# Replacements in a nanobody against a TIGR03067 domain-containing protein

The target is a TIGR03067 domain-containing protein from Spirochaetia.

Target sequence: MGGGPQSDQETPLVPVPESLEERYLGHWSQGEDSECSISLIIERNDAGELTFRLSGARTAVSGHANATEQWIYLDEVASANFDASAGVLVFRNQGGPDNEPAISECDEKVIVLVPGKR

Starting nanobody, numbered sequentially along the chain: QVQLVESGGGPVEAGGSLRLSCAASGRTTNIYLMAWFRQAPGKEREFLSVLFWSDGSTSIADSVKGRFTMSRDPAKITVYLQMNGLKPEDTAVYYCAAEPDTSEGKRIIFDELDDWGQGTQVTVSS

Here is the predicted structure of the unmutated complex.
């Protein structure tokens, strides 16, 4: 056994918060089953905070995101559930308190988003 | 407020190409997005393309996808619309528009942007 005897960190810890957020990062777009044009970009800003940009054919909205293990919340505008078995986001096109659509030109309430190249 | 000046329009033969420019000036430090529209005589204004200023990413309307592309020069605070394979039905006045970055959570409707240019005429002859 090499190394310093008073430094005894034998097993490195896996950072849980990075793993939690990493599943959401990137570019997401509507899959083949949706007739709506939806683009969702989730990134970190310079301060390391999770941010989003959501756009449709005629609208856009951006802000901060809050991730949990199973959900990402896009301010009070929308949310998505991460489906690990399929590698997709199940996007809820629901807005504020009155359930107005986040992308108003899309009348679908739930859209599967798949990973994009961008 | 942002002032927008389009240029590069003019006559062109069918099948030809043009590149339009839109230079922004004034309060340009907070531009969120810029967009191209066109309006043919007797028709409603048509959305063509949007560019998000933070990363330069773009989206283009299906009607011109594959023929038109949007790009920018961030040093000149200028966006471009490259138009290839032009057809007589592309004849229109082309407009540039911009939206400043105001607040998170605000829905931006592309047809209702804050700042608009005066337009540049494109005429495609057959």
């Amino acid at each position: 056994m090499g190394g310093g005897p008073q430094s005894d960190q034998e097993t490195p810890l896996v950072p849980v918060p990075e793993s939690l957020e990493e599943r959401y990062l990137g570019h997401w777009s509507q899959g083949e089953d949706s007739e709506c044009s939806i683009s969702l970009i989730i990134e970190r800003n310079d301060a390391g905070e999770l941010t989003f940009r959501l756009s449709g054919a005629r609208t856009a909205v951006s802000g901060h995101a809050n991730a949990t293990e199973q959900w990402i919340y896009l301010d009070e505008v929308a949310s998505a559930n991460f489906d690990a078995s399929a590698g997709v986001l199940v996007f809820r096109n629901q807005g504020g308190p009155d359930n107005e659509p986040a992308i108003s030109e899309c009348d679908e309430k739930v859209i599967v988003l798949v990973p994009g190249k961008r | 407020q942002v002032q927008l000046v389009e240029s590069g329009g003019g006559p062109v033969e069918a099948g030809g190409s043009l590149r339009l420019s839109c230079a922004a000036s004034g309060r340009t430090t907070n531009i969120y997005l810029m967009a191209w529209f066109r309006q043919a005589p007797g028709k409603e204004r048509e959305f063509l393309s949007v560019l998000f200023w933070s990363d330069g990413s773009t989206s283009i309307a299906d009607s011109v996808k594959g023929r038109f592309t949007m790009s920018r020069d961030p040093a000149k605070i200028t966006v471009y619309l490259q138009m290839n394979g032009l057809k007589p039905e592309d004849t229109a006045v082309y407009y540039c528009a911009a939206e400043p970055d105001t607040s998170e959570g605000k829905r931006i409707i592309f047809d209702e942007l804050d700042d608009w240019g005066q337009g540049t005429q494109v005429t495609v002859s057959s």

All structures and outcomes here are computed predictions, and none comes from an experiment.

## CDR2 and the middle of CDR3

The F52V/D55S/S57F mutant ranks far lower than the starting design, which is the parent until a mutant outranks it. In the parent, these CDR2 residues converge on target Arg53: Phe52 lies against it and target Ala60, Asp55 forms a salt bridge with it, and Ser57 hydrogen-bonds to it. The replacements shrink the aromatic side chain and remove both polar partners, which probably leaves the arginine poorly accommodated. The mutant cannot be placed reliably on the target, and the blame cannot be divided among its replacements.

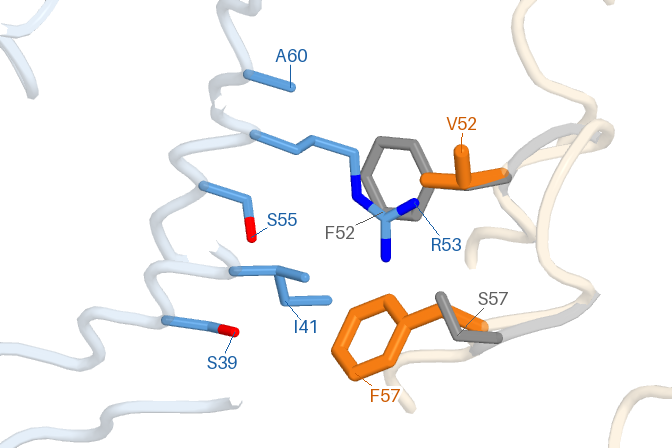
S57F and F52V laid onto the parent's pose near target Ile41, Arg53 and Ala60, with old side chains gray, new ones orange and target residues blue. Throughout, dashed lines are the polar contacts of just the one model drawn; only those that persist from model to model count as bonds in the text.

With D55N/E104G/R107S, predicted binding is greatly reduced, and no dependable pose emerges. Asparagine lacks the charge that binder Asp55 offers target Arg53. In the parent's CDR3, Glu104 rests on target Gly63 and His64 and hydrogen-bonds to the histidine, while Arg107 hydrogen-bonds to the backbone of target Pro101 and Ala102. Glycine and serine are too short to reproduce these contacts, though any of the replacements could be responsible.

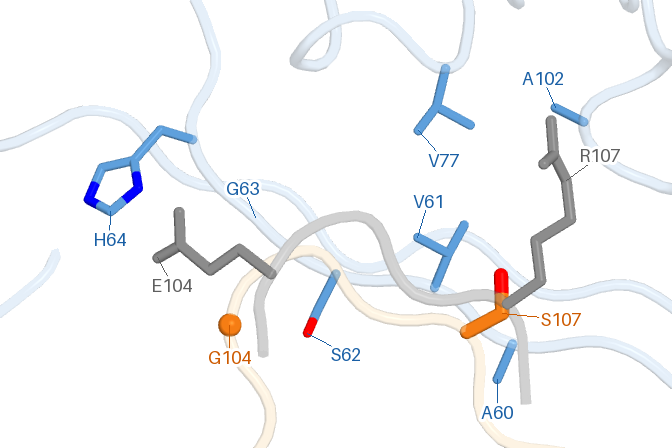
R107S and E104G near target Val61, Gly63, His64 and Ala102.

## The C-terminal side of CDR3

D114S is predicted to be very damaging. Neither aspartate nor serine at this binder position has a lasting contact with the target, so direct contacts do not explain the result. Elsewhere, binder Arg107 settles against target Val61, and binder Glu104 moves off target Gly63 and away from Asp75. Perhaps Asp114 helps hold CDR3 in shape.

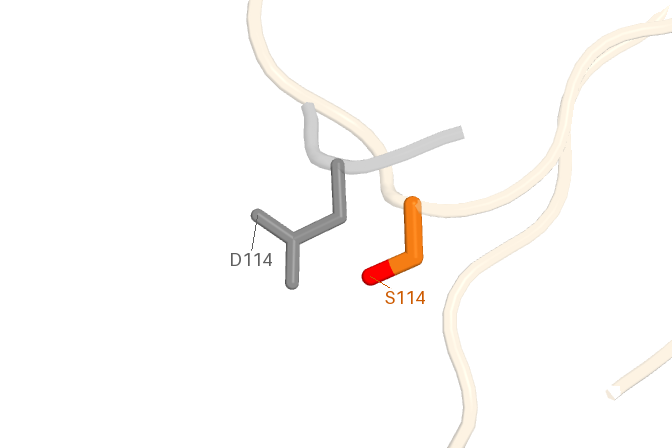
D114S, with no target residue near enough to be drawn.

The predicted effect of D111T is also strongly negative. Binder Asp111 forms a salt bridge with Arg58 in a target loop, and neutral threonine cannot supply that charge. The mutant's placement is uncertain, but as a single replacement it points to Asp111 itself, most plausibly through the ion pair.

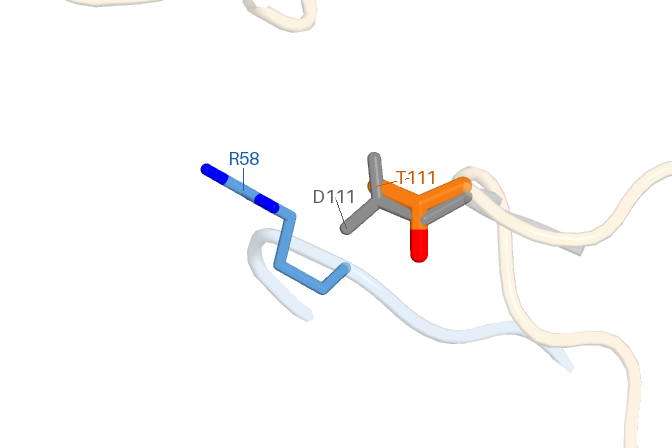
D111T laid onto the parent's pose beside target Arg58.

I109T ranks far below the parent. Binder Ile109 leans on target Thr59, whereas the smaller, more polar threonine only grazes target Arg58. Other contacts shift too: binder Tyr32 moves its packing from target Ser62 to Arg53, and binder Glu104 loses its hydrogen bond to target His64. Binder Lys106 gains a backbone hydrogen bond with target Ser62, evidently without making up the difference. A nonpolar side chain at 109 may help seat the whole loop.

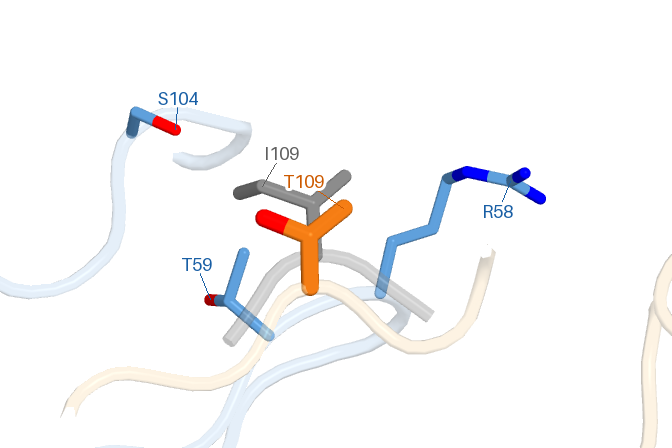
I109T near target Arg58, Thr59 and Ser104.

## CDR2 and the CDR3 strand

S54R leaves predicted binding essentially unchanged. Binder Ser54 only brushes target Arg53, and the longer arginine reaches a salt bridge with target Glu43. Its benefit may be offset by the cost of ordering a flexible side chain near another positive charge. The replacement is not kept.

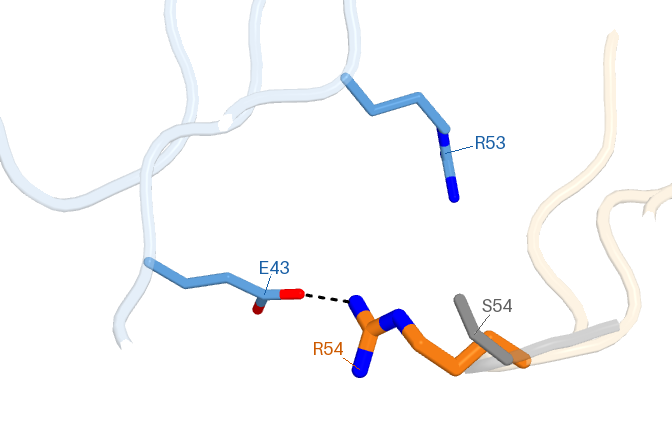
S54R with target Glu43 and Arg53.

For F52N/S57L/F110R, predicted binding falls sharply, and the complex is too uncertain to read. In the parent, Phe110 covers target Ala57, Arg58, Thr59 and Ala60 and forms a backbone hydrogen bond with Arg58. Arginine here would bring a positive charge next to Arg58. In CDR2, asparagine removes the Phe52 ring and leucine removes the Ser57 hydroxyl, both partners of target Arg53. Each is a plausible cause.

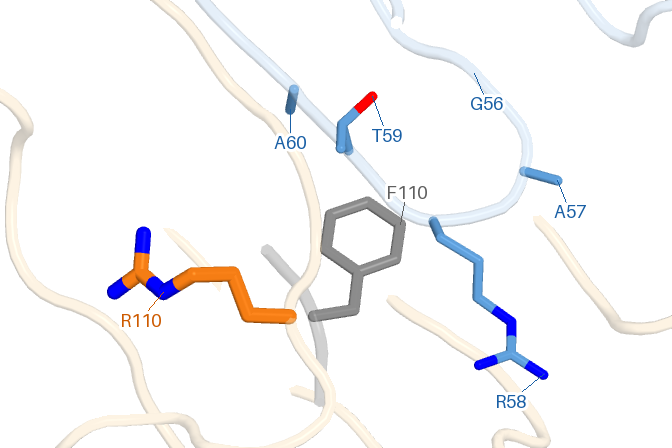
F110R laid onto the parent's pose along target Gly56 to Ala60.

The S57R/R107H/D111N mutant ranks much lower as well, with no trustworthy pose. It puts a positive charge where binder Ser57 meets target Arg53, shortens the side chain that reaches the backbone of target Pro101 and Ala102, and neutralizes the partner of target Arg58. That last change echoes D111T, and the added positive charge probably suits this arginine-bearing surface poorly.

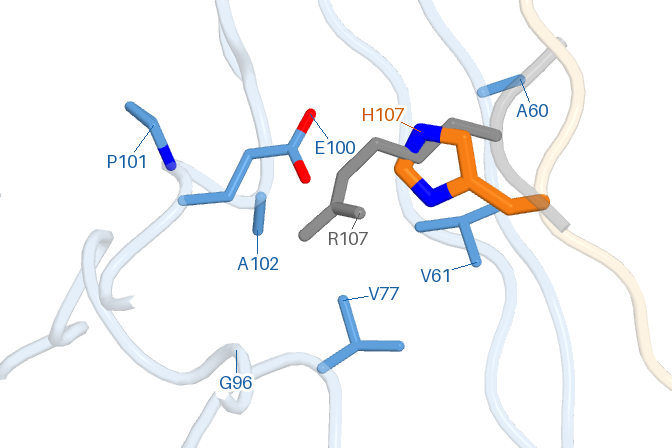
R107H near target Val61, Val77, Pro101 and Ala102.

G105T/R107H/I108L has a strongly negative predicted effect. In the parent, binder Gly105 and Ile108 pair backbone to backbone with target Ser62 and Ala60, respectively, so CDR3 runs alongside a target strand. Threonine could crowd the close approach that glycine allows, leucine favors strand geometry less than isoleucine does, and histidine lacks the reach of Arg107. With no settled pose for the mutant, these remain possibilities.

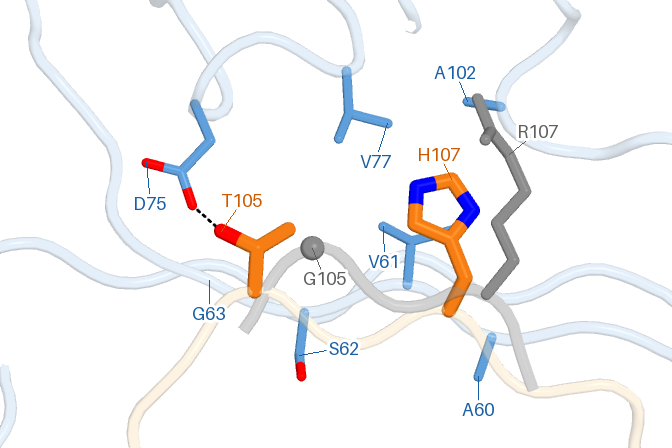
R107H and G105T near target Val61, Ser62, Asp75 and Val77.

I31L/R107I/I108V ranks higher and becomes the parent. Binder Ile107 gives up the arginine's hydrogen bonds to target Pro101 and Ala102 and instead nestles against target Val61 and Val77. Binder Val108 keeps the backbone bond to target Ala60, and position 31 in CDR1 makes no persistent contact before or after. Binder Phe47, in the framework, picks up target Ala57, Phe52 reaches target Val61, and Tyr32 exchanges packing on target Ser62 for a hydrogen bond to its backbone.

A branched hydrocarbon side chain suits a pair of valines better than serine or histidine should, so Ile107 is an attractive explanation. No mutant separates it from the other two replacements, however.

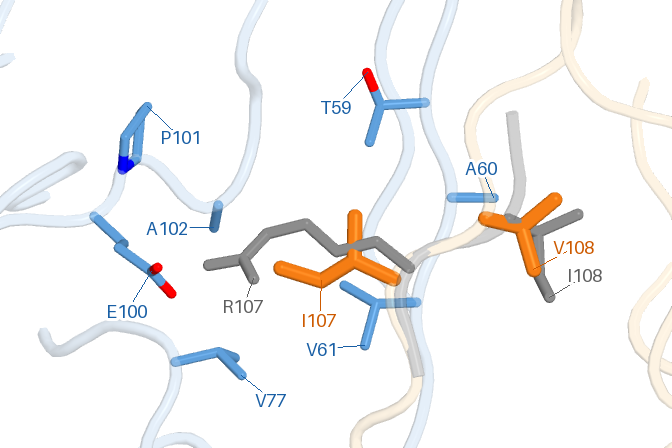
R107I and I108V near target Ala60, Val61 and Val77.

Against this new parent, L33M/F52V/F110L is predicted to be severely damaging. Binder Met33 packs on target Ala60 and Val61, where leucine only skims Ala60. But binder Val52 loses the phenylalanine's contacts with those same residues, keeping Arg53 and Ser62. Binder Leu110 retains the backbone bond to target Arg58 but no longer covers Ala57, which Phe47 also leaves. Hydrogen bonds from binder Ser59 to target Ser39 and from binder Asp62 to target Gln30 disappear. The likeliest reading is that smaller aliphatic side chains cannot cover the surface as the rings do, although the replacements are not tested separately.

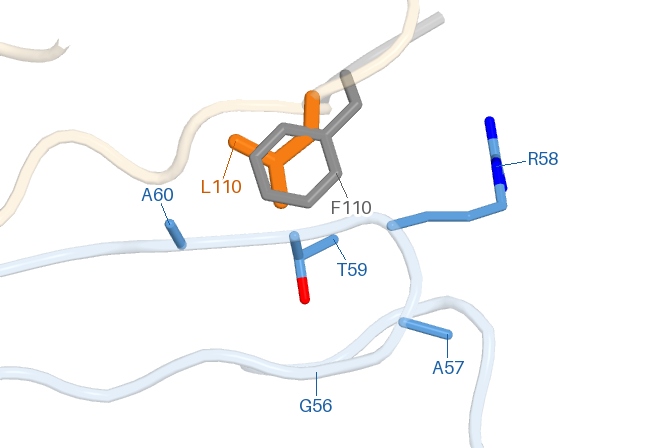
F110L beside target Ala57, Arg58, Thr59 and Ala60.

I109L is predicted to be tolerated, with no clear gain, and is not carried forward. In this parent, Ile109 only lightly touches target Arg58 and Ser104. Leucine does the same and also grazes Thr59, while binder Asp62 gains a hydrogen bond to target Ser37. Taken with I109T, this suggests that size and nonpolar character matter more here than branching.

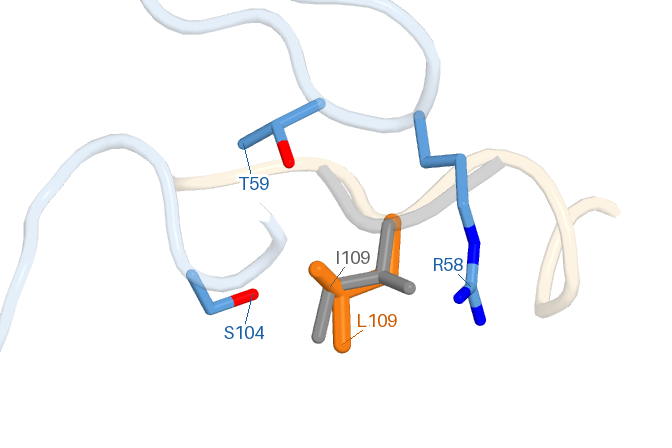
I109L near target Arg58, Thr59 and Ser104.

## The edges of the interface

Predicted binding is improved by S57E, and this mutant becomes the parent. Binder Ser57, by now only in glancing contact with target Ile41 and Arg53, gives way to a glutamate that forms a salt bridge with target Lys117. Binder Tyr32 regains packing on target Ser62 and a hydrogen bond to it, Phe47 shifts from target Ala57 to Arg58, and Phe52 lets go of target Val61 and Ser62. The gain belongs to this one replacement and probably reflects charge complementarity, which the phenylalanine, leucine and arginine of earlier combined mutants could not offer.

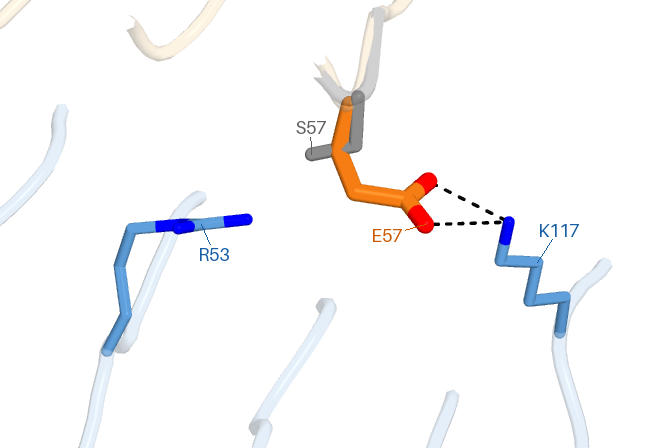
S57E with target Arg53 and Lys117, the old binder laid onto the new pose.

The S103Y mutant ranks level with the parent and is set aside. Serine and tyrosine at this CDR3 position both make only marginal contact with target Ser62, so the ring apparently finds no useful surface.

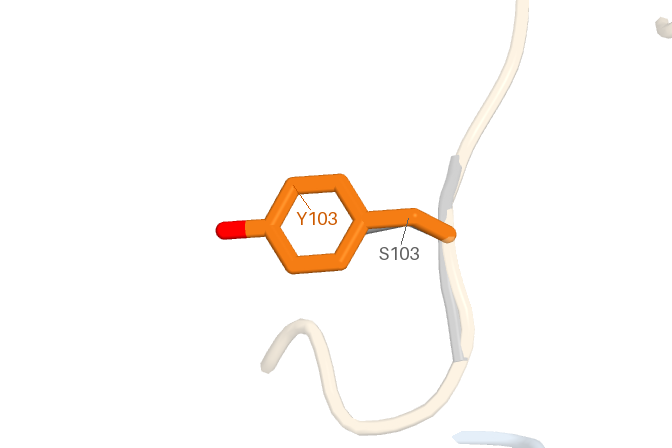
S103Y, shown without target residues because none lies close enough.

E104P/V108I/F110Y makes little difference to predicted binding, and the parent stays. Binder Pro104 still rests on target His64, but loses the glutamate's hydrogen bonds to it and its contact with Gly63. It also removes a negative charge near target Asp75, which may compensate. Binder Ile108 keeps the backbone bond to target Ala60. Binder Tyr110 preserves the phenylalanine's contacts and adds a hydrogen bond to the backbone of target Thr59, while Phe52 slips off target Ser55. Gains and losses could be cancelling.

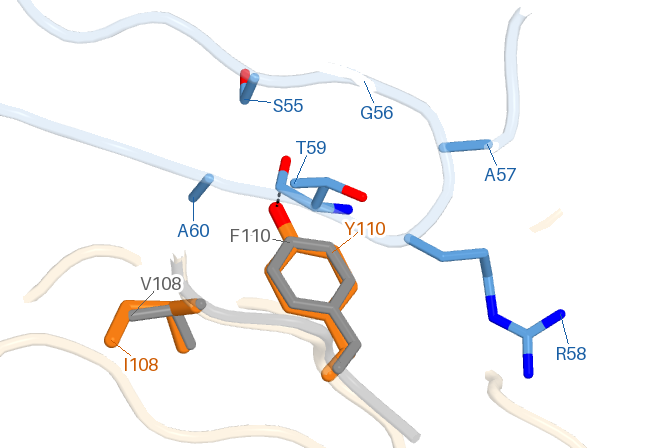
F110Y and V108I along target Ser55 to Ala60.

## The whole interface

The best design carries I31L/S57E/R107I/I108V. It ranks far higher than the starting nanobody, and its interface is predicted with confidence.

Final sequence: QVQLVESGGGPVEAGGSLRLSCAASGRTTNLYLMAWFRQAPGKEREFLSVLFWSDGETSIADSVKGRFTMSRDPAKITVYLQMNGLKPEDTAVYYCAAEPDTSEGKIVIFDELDDWGQGTQVTVSS

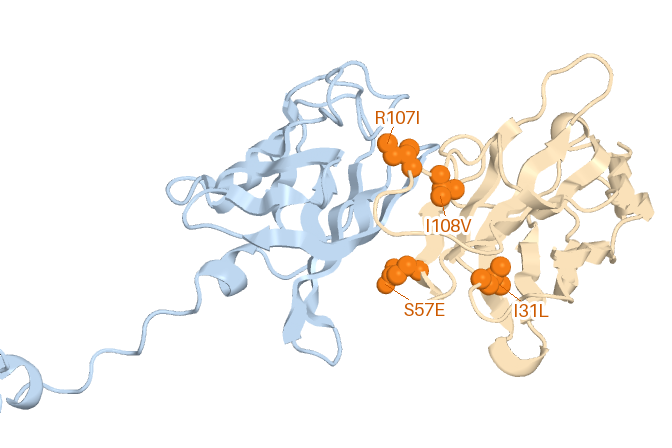
The final complex, with the target pale blue, the binder pale orange and side chains that differ from the start as orange spheres.

The predictions favor a CDR3 that pairs with the target's backbone, through binder positions 105, 108 and 110 opposite target Ser62, Ala60 and Arg58. The best-ranked designs have glycine at 105, isoleucine at 107 against target Val61, and a beta-branched valine or isoleucine at 108. Position 109 takes isoleucine or leucine. Aromatic rings appear to suit the flanking surface: Phe52 over target Arg53 and Ala60, and phenylalanine or tyrosine at 110 over target Ala57 to Ala60, supported by binder Tyr32 and Phe47.

Around this core, the predictions favor acidic binder residues facing the target's basic ones: Glu57 with Lys117, Asp111 with Arg58 and, on less direct evidence, Asp55 with Arg53. Binder positions 54, 103 and 104 appear more permissive. The predictions argue against neutralizing Asp111, putting a small polar residue at 109, or swapping Asp114 for serine despite its lack of target contacts. Combined mutants also caution against removing the rings at 52 and 110 or placing positive charge beside target Arg53 and Arg58.